Researcher: What is the target, and where does the binder sit on it?

Modeller: The target is an ABM domain-containing protein from Dermatophilaceae. The binder is an antibody Fv, with heavy-chain residues marked H: and light-chain residues L:, each chain numbered straight along its sequence. Target residues carry no prefix.

Researcher: These are the sequences we start from.
Target: MTSFYAEFTAAAGREDDCARLVADYTQATRAEEGCVVFEPYVERDRPRRYFIYEVYEDDQAFADHVASPHGVQFNEQLGDVIEEDASRLKFLDRPPLND
Starting binder: VH: EVQLVESGGGLVQPGGSLRLSCAASGFPSSSRKMHWVRQAPGKGLEWVAYIKTSLDSTSYADSVKGRFTISADTSKNTAYLQMNSLRAEDTAVYYCARHVLELGLLRMYWGQGTLVTVSS VL: DIQMTQSPSSLSASVGDRVTITCRASQSVDNELAWYQQKPGKAPKLLIYSTDTLDSGVPSRFSGSRSGTDFTLTISSLQPEDFATYYCQQHYDTPLTFGQGTKVEIK

The predicted pose of the binder on its target:
């Protein structure tokens, strides 16, 4: 399983654009056969600050997601409406949990 | 297939001006984001300026602030660096550079560089 | 501004040696650290981006790793063509900042 979270901050004045991009992307990504989890959130005290938890079946499923038409489009369009150059990904491993 | 090509370098006297161009081609989107980076002879790399046209945002290194202006013409896929009040310490190879997402990660592409020499 | 402190400033090694170069960020840059190789008279060549992702066409003897704000470039078996200066660069925040460089000389 390939797990990570993405973080970015909607630019001031672009909040609605960013929300619409994330909503459309969520619908398209959840329809991917290899997508296990795609859960967007905003921080309660900083609602322009996004956190998206994502899990894909394997590295190939993640590569297919990134290369998809909706993946390419989202990453290009997101870069125009966020403070960062692009979303920032932090890849995750499971801690030891006795299983 | 992605390409950045700098031009406009040359020899100029102290106090003079030059305008550098960076033509982009083969990128997934127009030239909305661009960095300029320079390297003085025998020295390391120094970031100079950044533009993000979608947010009307520019930023500059302290060493060039007030003297250099970055701009872009997205219809021509070209970024510019207007350099005024040039000093000997501005002598460098100037590179334009741009991030592109590859497999969800930022990769920076560079041009070949253009030499600016500021000398009497 | 995020300062990048690179060490050593130079080193000499023999063909086949394992070489390591380190770069410390003055604050967190997450995984947004790149490594470049530069030969005299040439533009910097990207080797590694996002800490440990090899750029296309870069030999597998190059690798990157991270521990907190400390980043390492490793050349597992130095080759004659690896004589160059190496730079780290954070791409987390503007101004983008670079390490001062490490000159690798072949004994």
């Amino acid at each position: 399983m390939t797990s990570f979270y993405a973080e970015f901050t909607a630019a001031a004045g672009r909040e609605d654009d960013c929300a619409r991009l994330v909503a459309d992307y969520t619908q398209a990504t959840r329809a991917e056969e290899g997508c296990v989890v795609f859960e967007p959130y905003v921080e309660r005290d900083r609602p322009r600050r996004y956190f998206i938890y994502e899990v894909y079946e394997d590295d190939q499923a993640f590569a297919d997601h990134v290369a998809s038409p909706h993946g390419v489009q989202f990453n290009e369009q997101l870069g125009d409406v966020i403070e960062e150059d692009a979303s920032r990904l932090k890849f995750l491993d499971r801690p030891p949990l006795n299983d | 297939e992605v390409q950045l090509v700098e031009s406009g370098g040359g020899l100029v006297q102290p106090g003079g001006s030059l305008r550098l161009s960076c033509a982009a081609s083969g990128f997934p989107s127009s030239s909305r984001k661009m960095h300029w980076v320079r390297q003085a002879p025998g020295k390391g790399l120094e970031w100079v300026a950044y533009i993000k046209t979608s947010l009307d945002s520019t930023s500059y290194a302290d060493s060039v602030k007030g003297r250099f202006t970055i701009s872009a013409d997205t219809s021509k896929n070209t970024a510019y660096l207007q350099m005024n009040s040039l000093r000997a310490e501005d002598t460098a190879v100037y590179y334009c550079a741009r991030h592109v997402l590859e497999l969800g990660l930022l990769r920076m592409y560079w041009g070949q560089g253009t030499l600016v020499t500021v000398s009497s | 501004d995020i300062q990048m402190t690179q060490s050593p400033s130079s080193l000499s090694a023999s063909v086949g040696d394992r070489v390591t170069i380190t770069c410390r960020a003055s604050q967190s840059v997450d995984n947004e650290l790149a490594w470049y190789q530069q030969k005299p008279g040439k533009a910097p060549k990207l080797l590694i981006y996002s800490t440990d992702t090899l750029d296309s066409g870069v030999p597998s003897r190059f690798s990157g790793s991270r521990s907190g704000t400390d980043f390492t470039l490793t050349i597992s078996s130095l080759q004659p063509e690896d004589f160059a200066t190496y730079y780290c660069q954070q791409h987390y925040d503007t101004p983008l900042t670079f390490g001062q460089g490490t000159k690798v000389e072949i004994k």

Modeller: The site combines an acidic stretch, Glu83 to Asp85, with nearby Asp80 and Glu76, a greasy helix patch at Phe62 and Val66, and a basic strand edge at Arg88 and Lys90. The heavy chain covers the first two areas and the light chain the third. Structures and binding effects alike are computed, not measured: each call rests on how a structure prediction model scored the interface. Each mutant is compared with the working design, the best so far.

Researcher: Take histidine H:99 to alanine, in the third heavy loop. What does the histidine do?

Modeller: It hydrogen-bonds to the target's Asp85. With the substitution, predicted affinity rises, so alanine is carried forward. H:Ala99 hardly meets Asp85, and H:Lys33 and H:Tyr50 lose their bonds there, while the H:Arg32 side chain gains one to Asp85's backbone. That exchange doesn't plainly explain the gain.

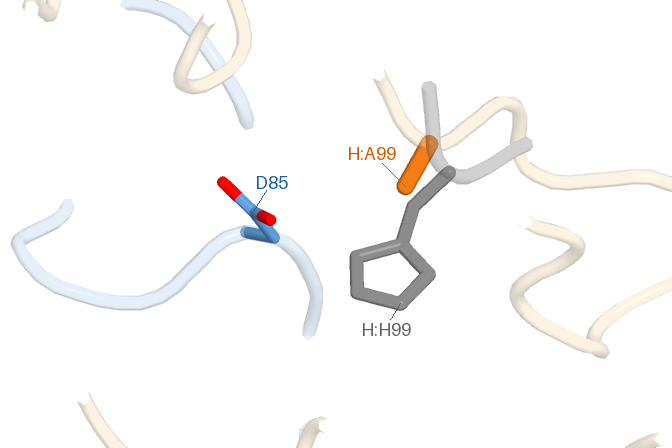
Histidine H:99 to alanine beside the target's Asp85, with the old side chain gray, the new one orange and target residues blue. These views use one predicted model apiece and draw its polar contacts as dashes; only those that persist from model to model count as bonds in the text.

Researcher: Next, serine H:31 to glycine, in the first heavy loop.

Modeller: The serine's backbone, not its side chain, hydrogen-bonds to the target's Asp80. This substitution is predicted to boost binding, and it stays. H:Gly31 makes the same backbone bond. Losing the side chain therefore costs no listed contact, though nothing listed shows why binding should improve.

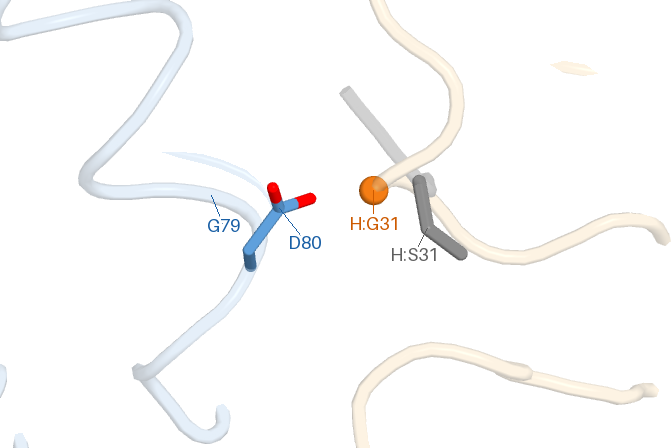
Serine H:31 to glycine, near Gly79 and Asp80 of the target.

Researcher: Position H:99 again: alanine H:99 to arginine. The alanine only grazes Asp85, and arginine could reach an acid.

Modeller: It does reach it, yet predicted affinity falls sharply, and the working design keeps alanine. H:Arg99 packs against the target's Asp85 and forms a salt bridge with it. Meanwhile H:Arg32 loses its bonds to the backbones of Asn75 and Asp85, and H:Leu106 loses its packing on Asp85. Perhaps the large side chain disturbs its neighbours more than its own salt bridge repays.

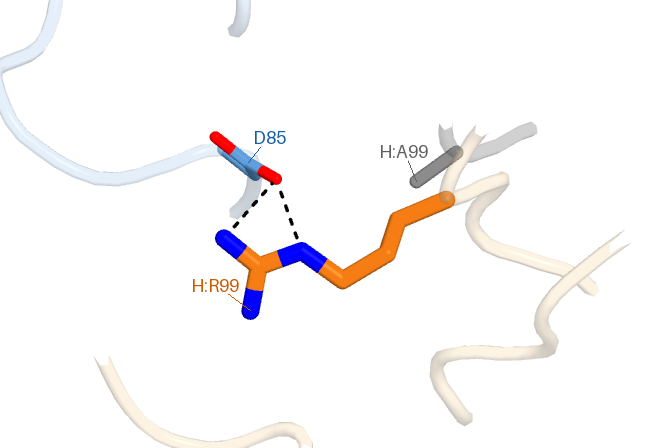
Alanine H:99 to arginine, facing the target's Asp85.

Researcher: What about serine H:30 to aspartate, in the first heavy loop?

Modeller: H:Ser30 lies at the edge of the interface, with only slight contact to the target's Asp80. The aspartate is predicted to be very harmful and is dropped. It touches Asp80 no more than serine did, and H:Arg32 again loses its bonds to the backbones of Asn75 and Asp85. A likely reason is repulsion: it puts a negative charge near an acidic part of the target.

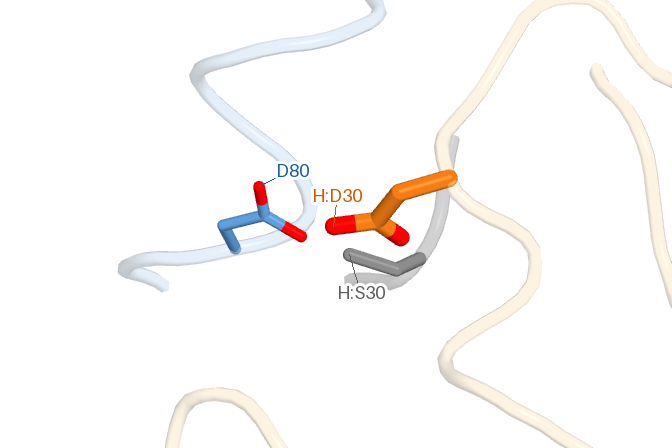
Serine H:30 to aspartate, close to the target's Asp80.

Researcher: Now glycine H:104 to leucine, in the third heavy loop.

Modeller: The glycine has no side chain to offer and just brushes the target's Val66. Predicted affinity is higher with leucine, which joins the working design. H:Leu104 packs against Phe62, Val66 and Asn75, so the gain probably comes from covering a greasy patch that glycine left open.

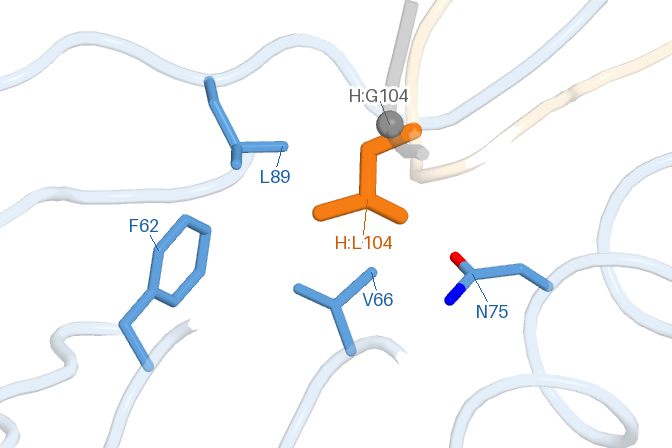
Glycine H:104 to leucine, with Phe62, Val66, Asn75 and Leu89 of the target.

Researcher: Two together: methionine H:34 to leucine, in the first heavy loop, and histidine L:91 to serine, in the third light loop.

Modeller: Neither original residue has a steady target contact. The pair is predicted to boost binding, and both substitutions are kept. H:Leu34 still touches nothing on the target, and L:Ser91 makes only faint contact with Arg88. Elsewhere, the H:Lys33 side chain bonds to Glu83's backbone and L:Glu32 packs on Arg88, while H:Pro28 leaves Glu76. The predictions can't say which substitution matters.

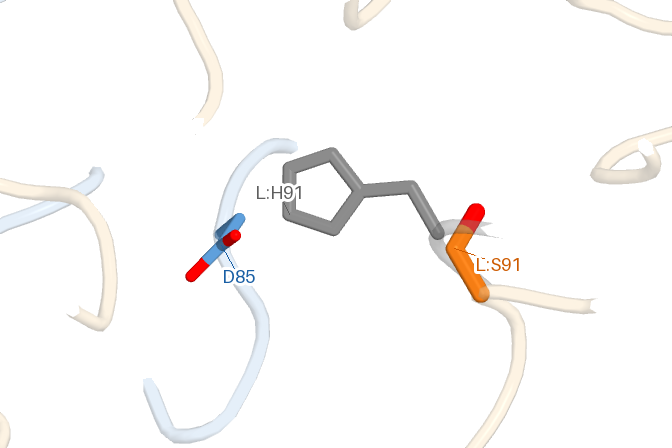
Histidine L:91 to serine, shown with the target's Asp85.

Researcher: Leucine H:103 to glycine, beside that helpful leucine in the third heavy loop?

Modeller: H:Leu103 has no steady contact with the target. Predicted affinity holds level, so the working design keeps leucine. The glycine has no steady contact either, which fits a side chain that contributes little here.

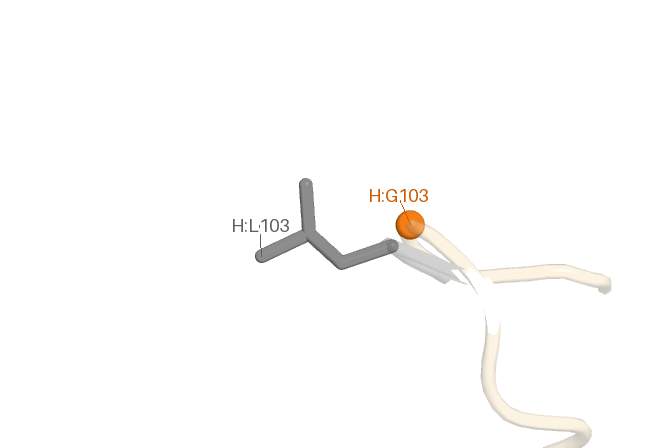
Leucine H:103 to glycine, with no target residue close enough to be drawn.

Researcher: Then glycine H:31 to valine, together with aspartate L:30 to asparagine in the first light loop.

Modeller: H:Gly31 gives the backbone bond to the target's Asp80, and L:Asp30 a salt bridge to Lys90. Predicted affinity drops heavily for the pair, and neither is kept. H:Val31 has no steady contact. L:Asn30 bonds to Leu89's backbone and packs on Lys90, but being uncharged it can't form the salt bridge. H:Arg32 moves from Asp85 to a salt bridge with Asp80. This pair alone can't divide the blame.

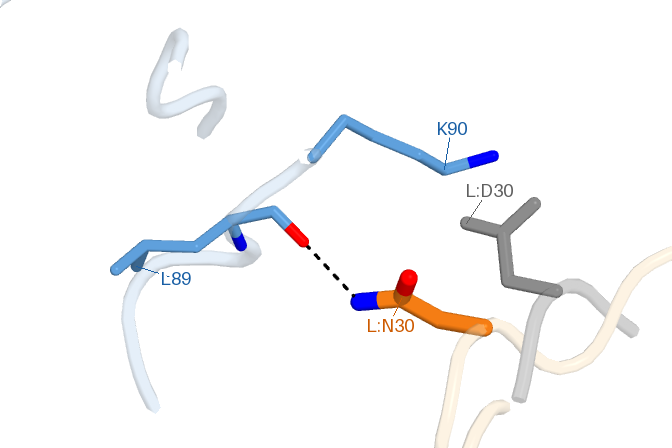
Aspartate L:30 to asparagine, near Leu89 and Lys90 of the target.

Researcher: Leucine L:33 to valine, also in the first light loop?

Modeller: H:Leu103 was one residue without a steady target contact, and L:Leu33 is another. The substitution is predicted to be harmless, with no real change either way, so leucine remains. Valine doesn't reach the target either; one modest greasy side chain simply replaces another.

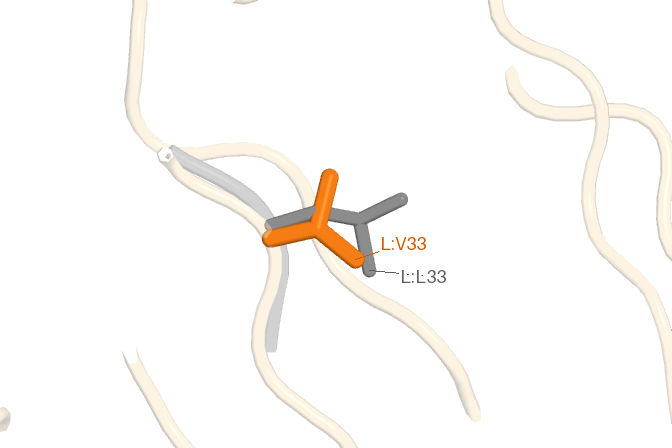
Leucine L:33 to valine, with no target residue close enough to be drawn.

Researcher: A group of four: glycine H:31 to alanine, arginine H:32 to tyrosine, leucine H:55 to lysine in the second heavy loop, and serine L:91 to glycine.

Modeller: H:Gly31 holds Asp80 through its backbone. The H:Arg32 side chain bonds to the backbones of Asn75 and Asp85 and packs on Asp85. H:Leu55 packs against Ala11 and Val81, and L:Ser91 scarcely meets Arg88. Together the changes are predicted to diminish binding severely, and all four are rejected. The model can't place this mutant on the target with confidence, so there are no new contacts to interpret and no single culprit.

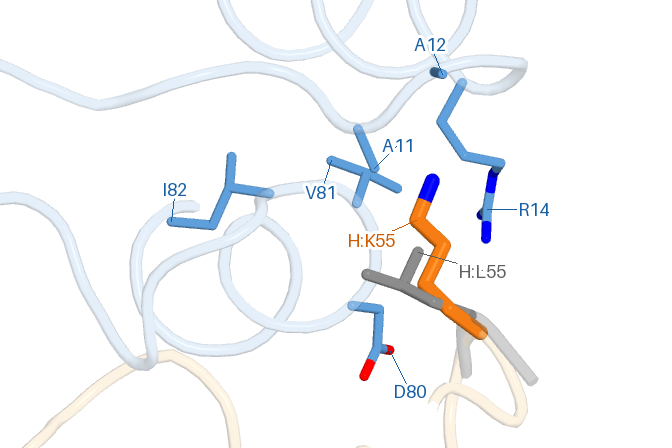
Leucine H:55 to lysine, the mutant laid onto the earlier design's pose, near Ala11, Ala12, Arg14, Asp80, Val81 and Ile82 of the target.

Researcher: Glycine H:31 to leucine, this time alone?

Modeller: The bond at stake is again the one from the glycine's backbone to Asp80. Predicted affinity falls a long way, and glycine stays. H:Leu31 has no steady target contact. Salt bridges appear from H:Arg32 to Asp80 and from L:Asp93 to Arg88, but H:Arg32 lets go of Asp85 and H:Lys33 loses Glu83's backbone. A large side chain at 31 seems enough to upset the loop's contacts.

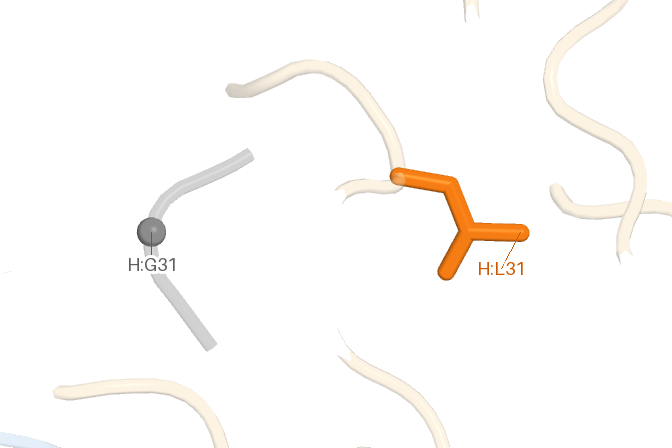
Glycine H:31 to leucine, the old binder laid onto the new pose, with no target residue close enough to be drawn.

Researcher: Another four: serine H:29 to glycine, serine H:54 to arginine, leucine H:106 to valine and aspartate L:30 to isoleucine.

Modeller: H:Ser29 grazes Glu76. H:Ser54 bonds through its backbone to Arg14 and through its side chain to Asp80's backbone. H:Leu106 packs on Asp85 and Ala86, and L:Asp30 pairs with Lys90. As a set they are predicted to be harmful, so none is adopted. H:Arg54 gains a salt bridge with Asp80, but H:Val106 has only a light touch, and L:Ile30 packs on Arg88 and Lys90 without any charge to pair with them. The separate effects stay unknown.

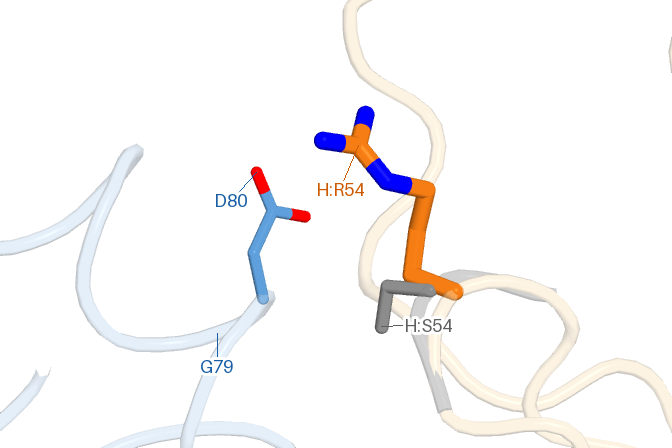
Serine H:54 to arginine, beside Gly79 and Asp80 of the target.

Researcher: Glutamate L:32 to glutamine, in the first light loop?

Modeller: L:Glu32 packs on the target's Arg88 and forms a salt bridge with it. Predicted affinity is lower with glutamine, and glutamate is retained. L:Gln32 only skims Arg88. L:Asp93 picks up a salt bridge to the same arginine, apparently without making up the loss. Glutamine is close in size but uncharged, so the missing charge is the likely cause.

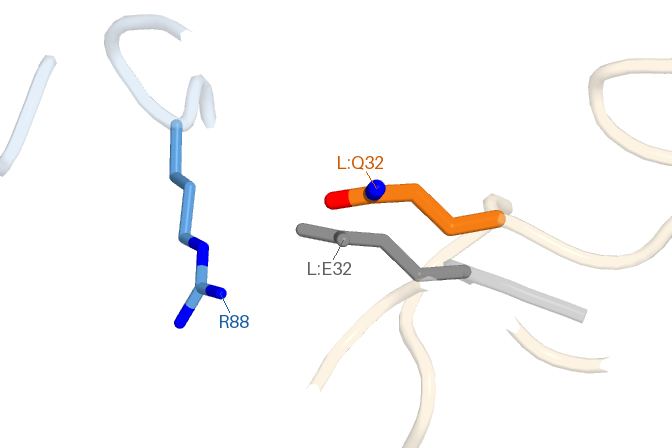
Glutamate L:32 to glutamine, facing the target's Arg88.

Researcher: And glutamate L:32 to tryptophan? A broad aromatic ring could lie against Arg88.

Modeller: It does pack on Arg88, and on Ala86 too, but the substitution is predicted to diminish binding, and glutamate stays again. H:Leu103 gains packing on Val66 and Ala67, while H:Lys33 loses Glu83's backbone and H:Leu106 loses Asp85. Aromatic contact probably doesn't replace a negative charge beside this arginine.

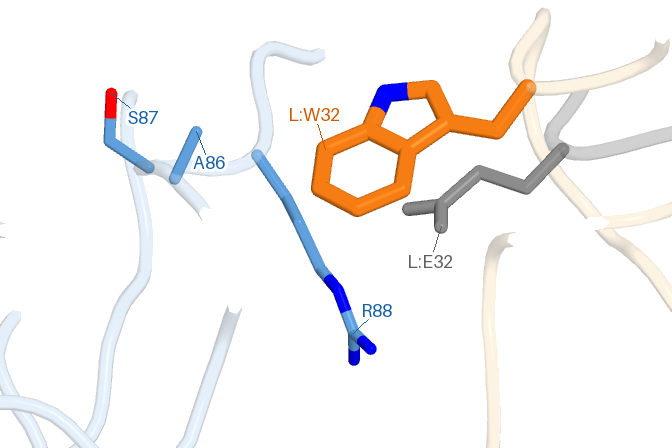
Glutamate L:32 to tryptophan, near Ala86, Ser87 and Arg88 of the target.

Researcher: Four more: glycine H:31 to serine, leucine H:104 to valine, leucine H:106 to tyrosine and tyrosine L:92 to proline, in the third light loop.

Modeller: H:Gly31 bonds to Asp80, H:Leu104 packs on Phe62 and Val66, and H:Leu106 on Asp85 and Ala86. L:Tyr92 packs on Arg88 and bonds to it through its backbone. Predicted affinity plunges, and the working design is unchanged. H:Val104 packs on Val66 and Leu89 but not Phe62; H:Tyr106 bonds to Asp85; L:Pro92 keeps only its packing. L:Glu32 also loses Arg88. The loss can't be pinned on one substitution.

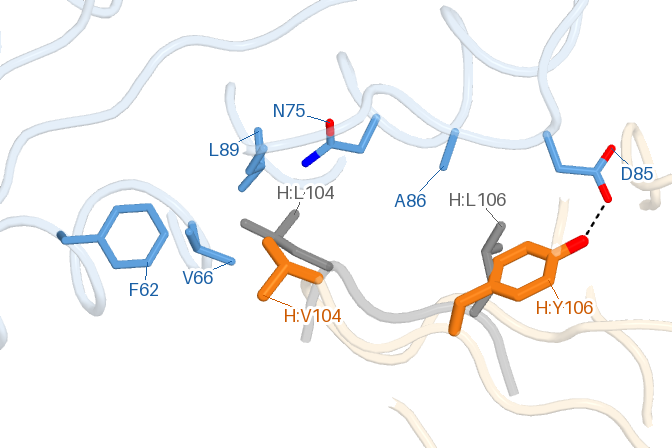
Leucine H:104 to valine and leucine H:106 to tyrosine, with Phe62, Val66, Asn75, Asp85, Ala86 and Leu89 of the target.

Researcher: Then glycine H:31 to threonine, lysine H:33 to asparagine, lysine H:52 to glycine and leucine H:55 to threonine.

Modeller: H:Gly31 holds Asp80. H:Lys33 forms a salt bridge with Asp85 and bonds to Glu83's backbone, the H:Lys52 side chain bonds to the backbones of Gly79, Ile82 and Glu84, and H:Leu55 packs on Ala11 and Val81. The group is predicted to be very harmful, and none is kept. The model finds no trustworthy placement for it. Removing two positive charges from an acidic site may contribute, but the four can't be separated.

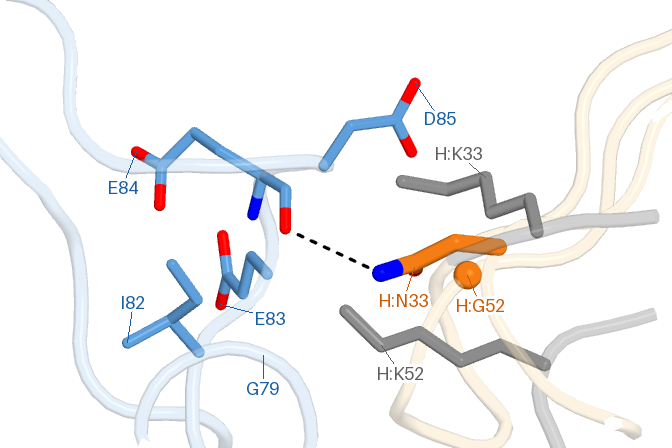
Lysine H:33 to asparagine and lysine H:52 to glycine, near Gly79, Ile82, Glu83, Glu84 and Asp85 of the target.

Researcher: Serine H:30 to lysine? It has the opposite charge to the aspartate tried there.

Modeller: The serine still has only its slight contact with Asp80. Predicted affinity stays about where it was, so serine remains. H:Lys30 finds no steady contact, H:Lys33 loses Glu83's backbone, and L:Glu32 loses its packing on Arg88. A positive charge at least avoids the repulsion suspected with aspartate, but it earns nothing visible.

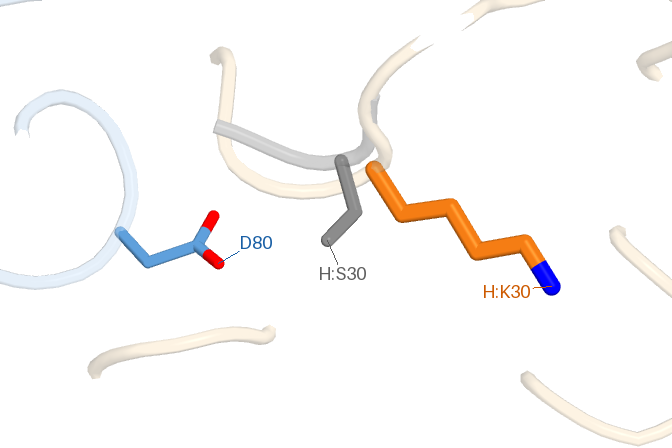
Serine H:30 to lysine, near the target's Asp80.

Researcher: Serine H:30 to glycine, threonine H:53 to proline, leucine H:103 to glycine and methionine H:108 to proline, all at once?

Modeller: H:Ser30 brushes Asp80; the other three, in the second and third heavy loops, have no steady target contact. Predicted affinity rises, and all four are carried forward. The new residues add almost no contact themselves, but H:Ser29 now bonds to Asp80, and H:Lys52 forms a salt bridge with Asp85. H:Gly31 loses its backbone bond to Asp80. Glycine at H:103 made no difference alone; beyond that, the credit can't be divided.

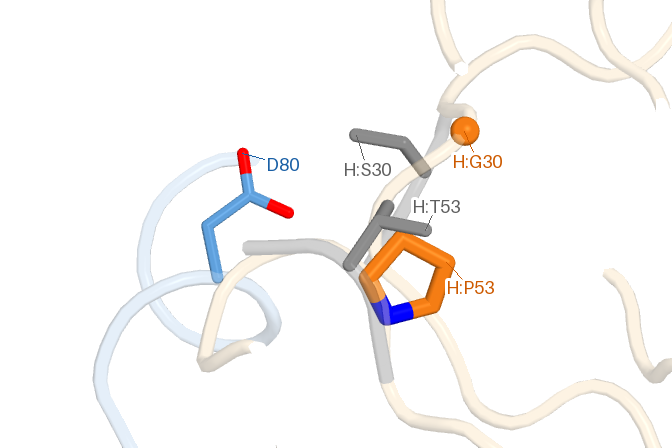
Serine H:30 to glycine and threonine H:53 to proline, near the target's Asp80.

Researcher: So which design ends up best?

Modeller: This last one, with predicted affinity far higher than the starting binder's.
Final binder: VH: EVQLVESGGGLVQPGGSLRLSCAASGFPSGGRKLHWVRQAPGKGLEWVAYIKPSLDSTSYADSVKGRFTISADTSKNTAYLQMNSLRAEDTAVYYCARAVLEGLLLRPYWGQGTLVTVSS VL: DIQMTQSPSSLSASVGDRVTITCRASQSVDNELAWYQQKPGKAPKLLIYSTDTLDSGVPSRFSGSRSGTDFTLTISSLQPEDFATYYCQQSYDTPLTFGQGTKVEIK

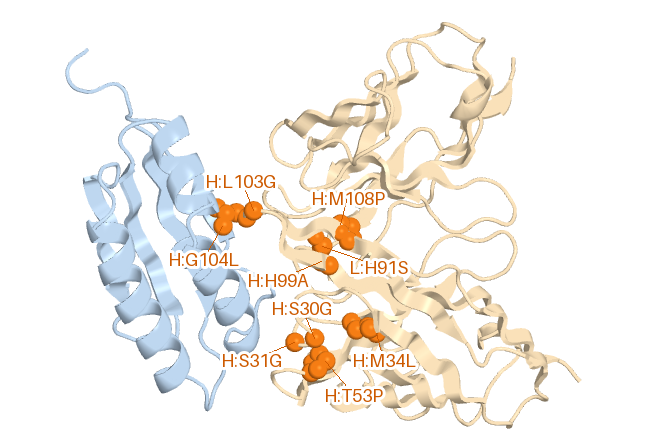
The whole final complex, target pale blue and binder pale orange, with side chains that differ from the start as orange spheres.

Researcher: What does this target want from a binder?

Modeller: The predictions favor positive charge facing the acidic stretch: H:Arg32, H:Lys33 and H:Lys52 carry that area, though the lysines and arginine were replaced only within groups, so their case rests mainly on contacts. More charge isn't automatically better, since arginine at H:99 is predicted to be much worse than alanine.

Researcher: And the rest?

Modeller: Keep H:30 free of negative charge and H:31 small: glycine is favored over serine there, and leucine alone is very damaging. Put leucine at H:104 to cover Phe62 and Val66. H:Leu55, H:Leu101 and H:Leu106 supply further greasy contact, and H:Ser54 holds Asp80's backbone, but none of these was tested alone. On the light chain, keep glutamate at L:32 for Arg88, as neither glutamine nor tryptophan replaces it. L:Asp30 pairs with Lys90 and L:Tyr92 supports Arg88, with less certainty, because both were changed only alongside others. Above all, avoid judging a substitution by its own new contact: several that gain one are still predicted to weaken the whole interface.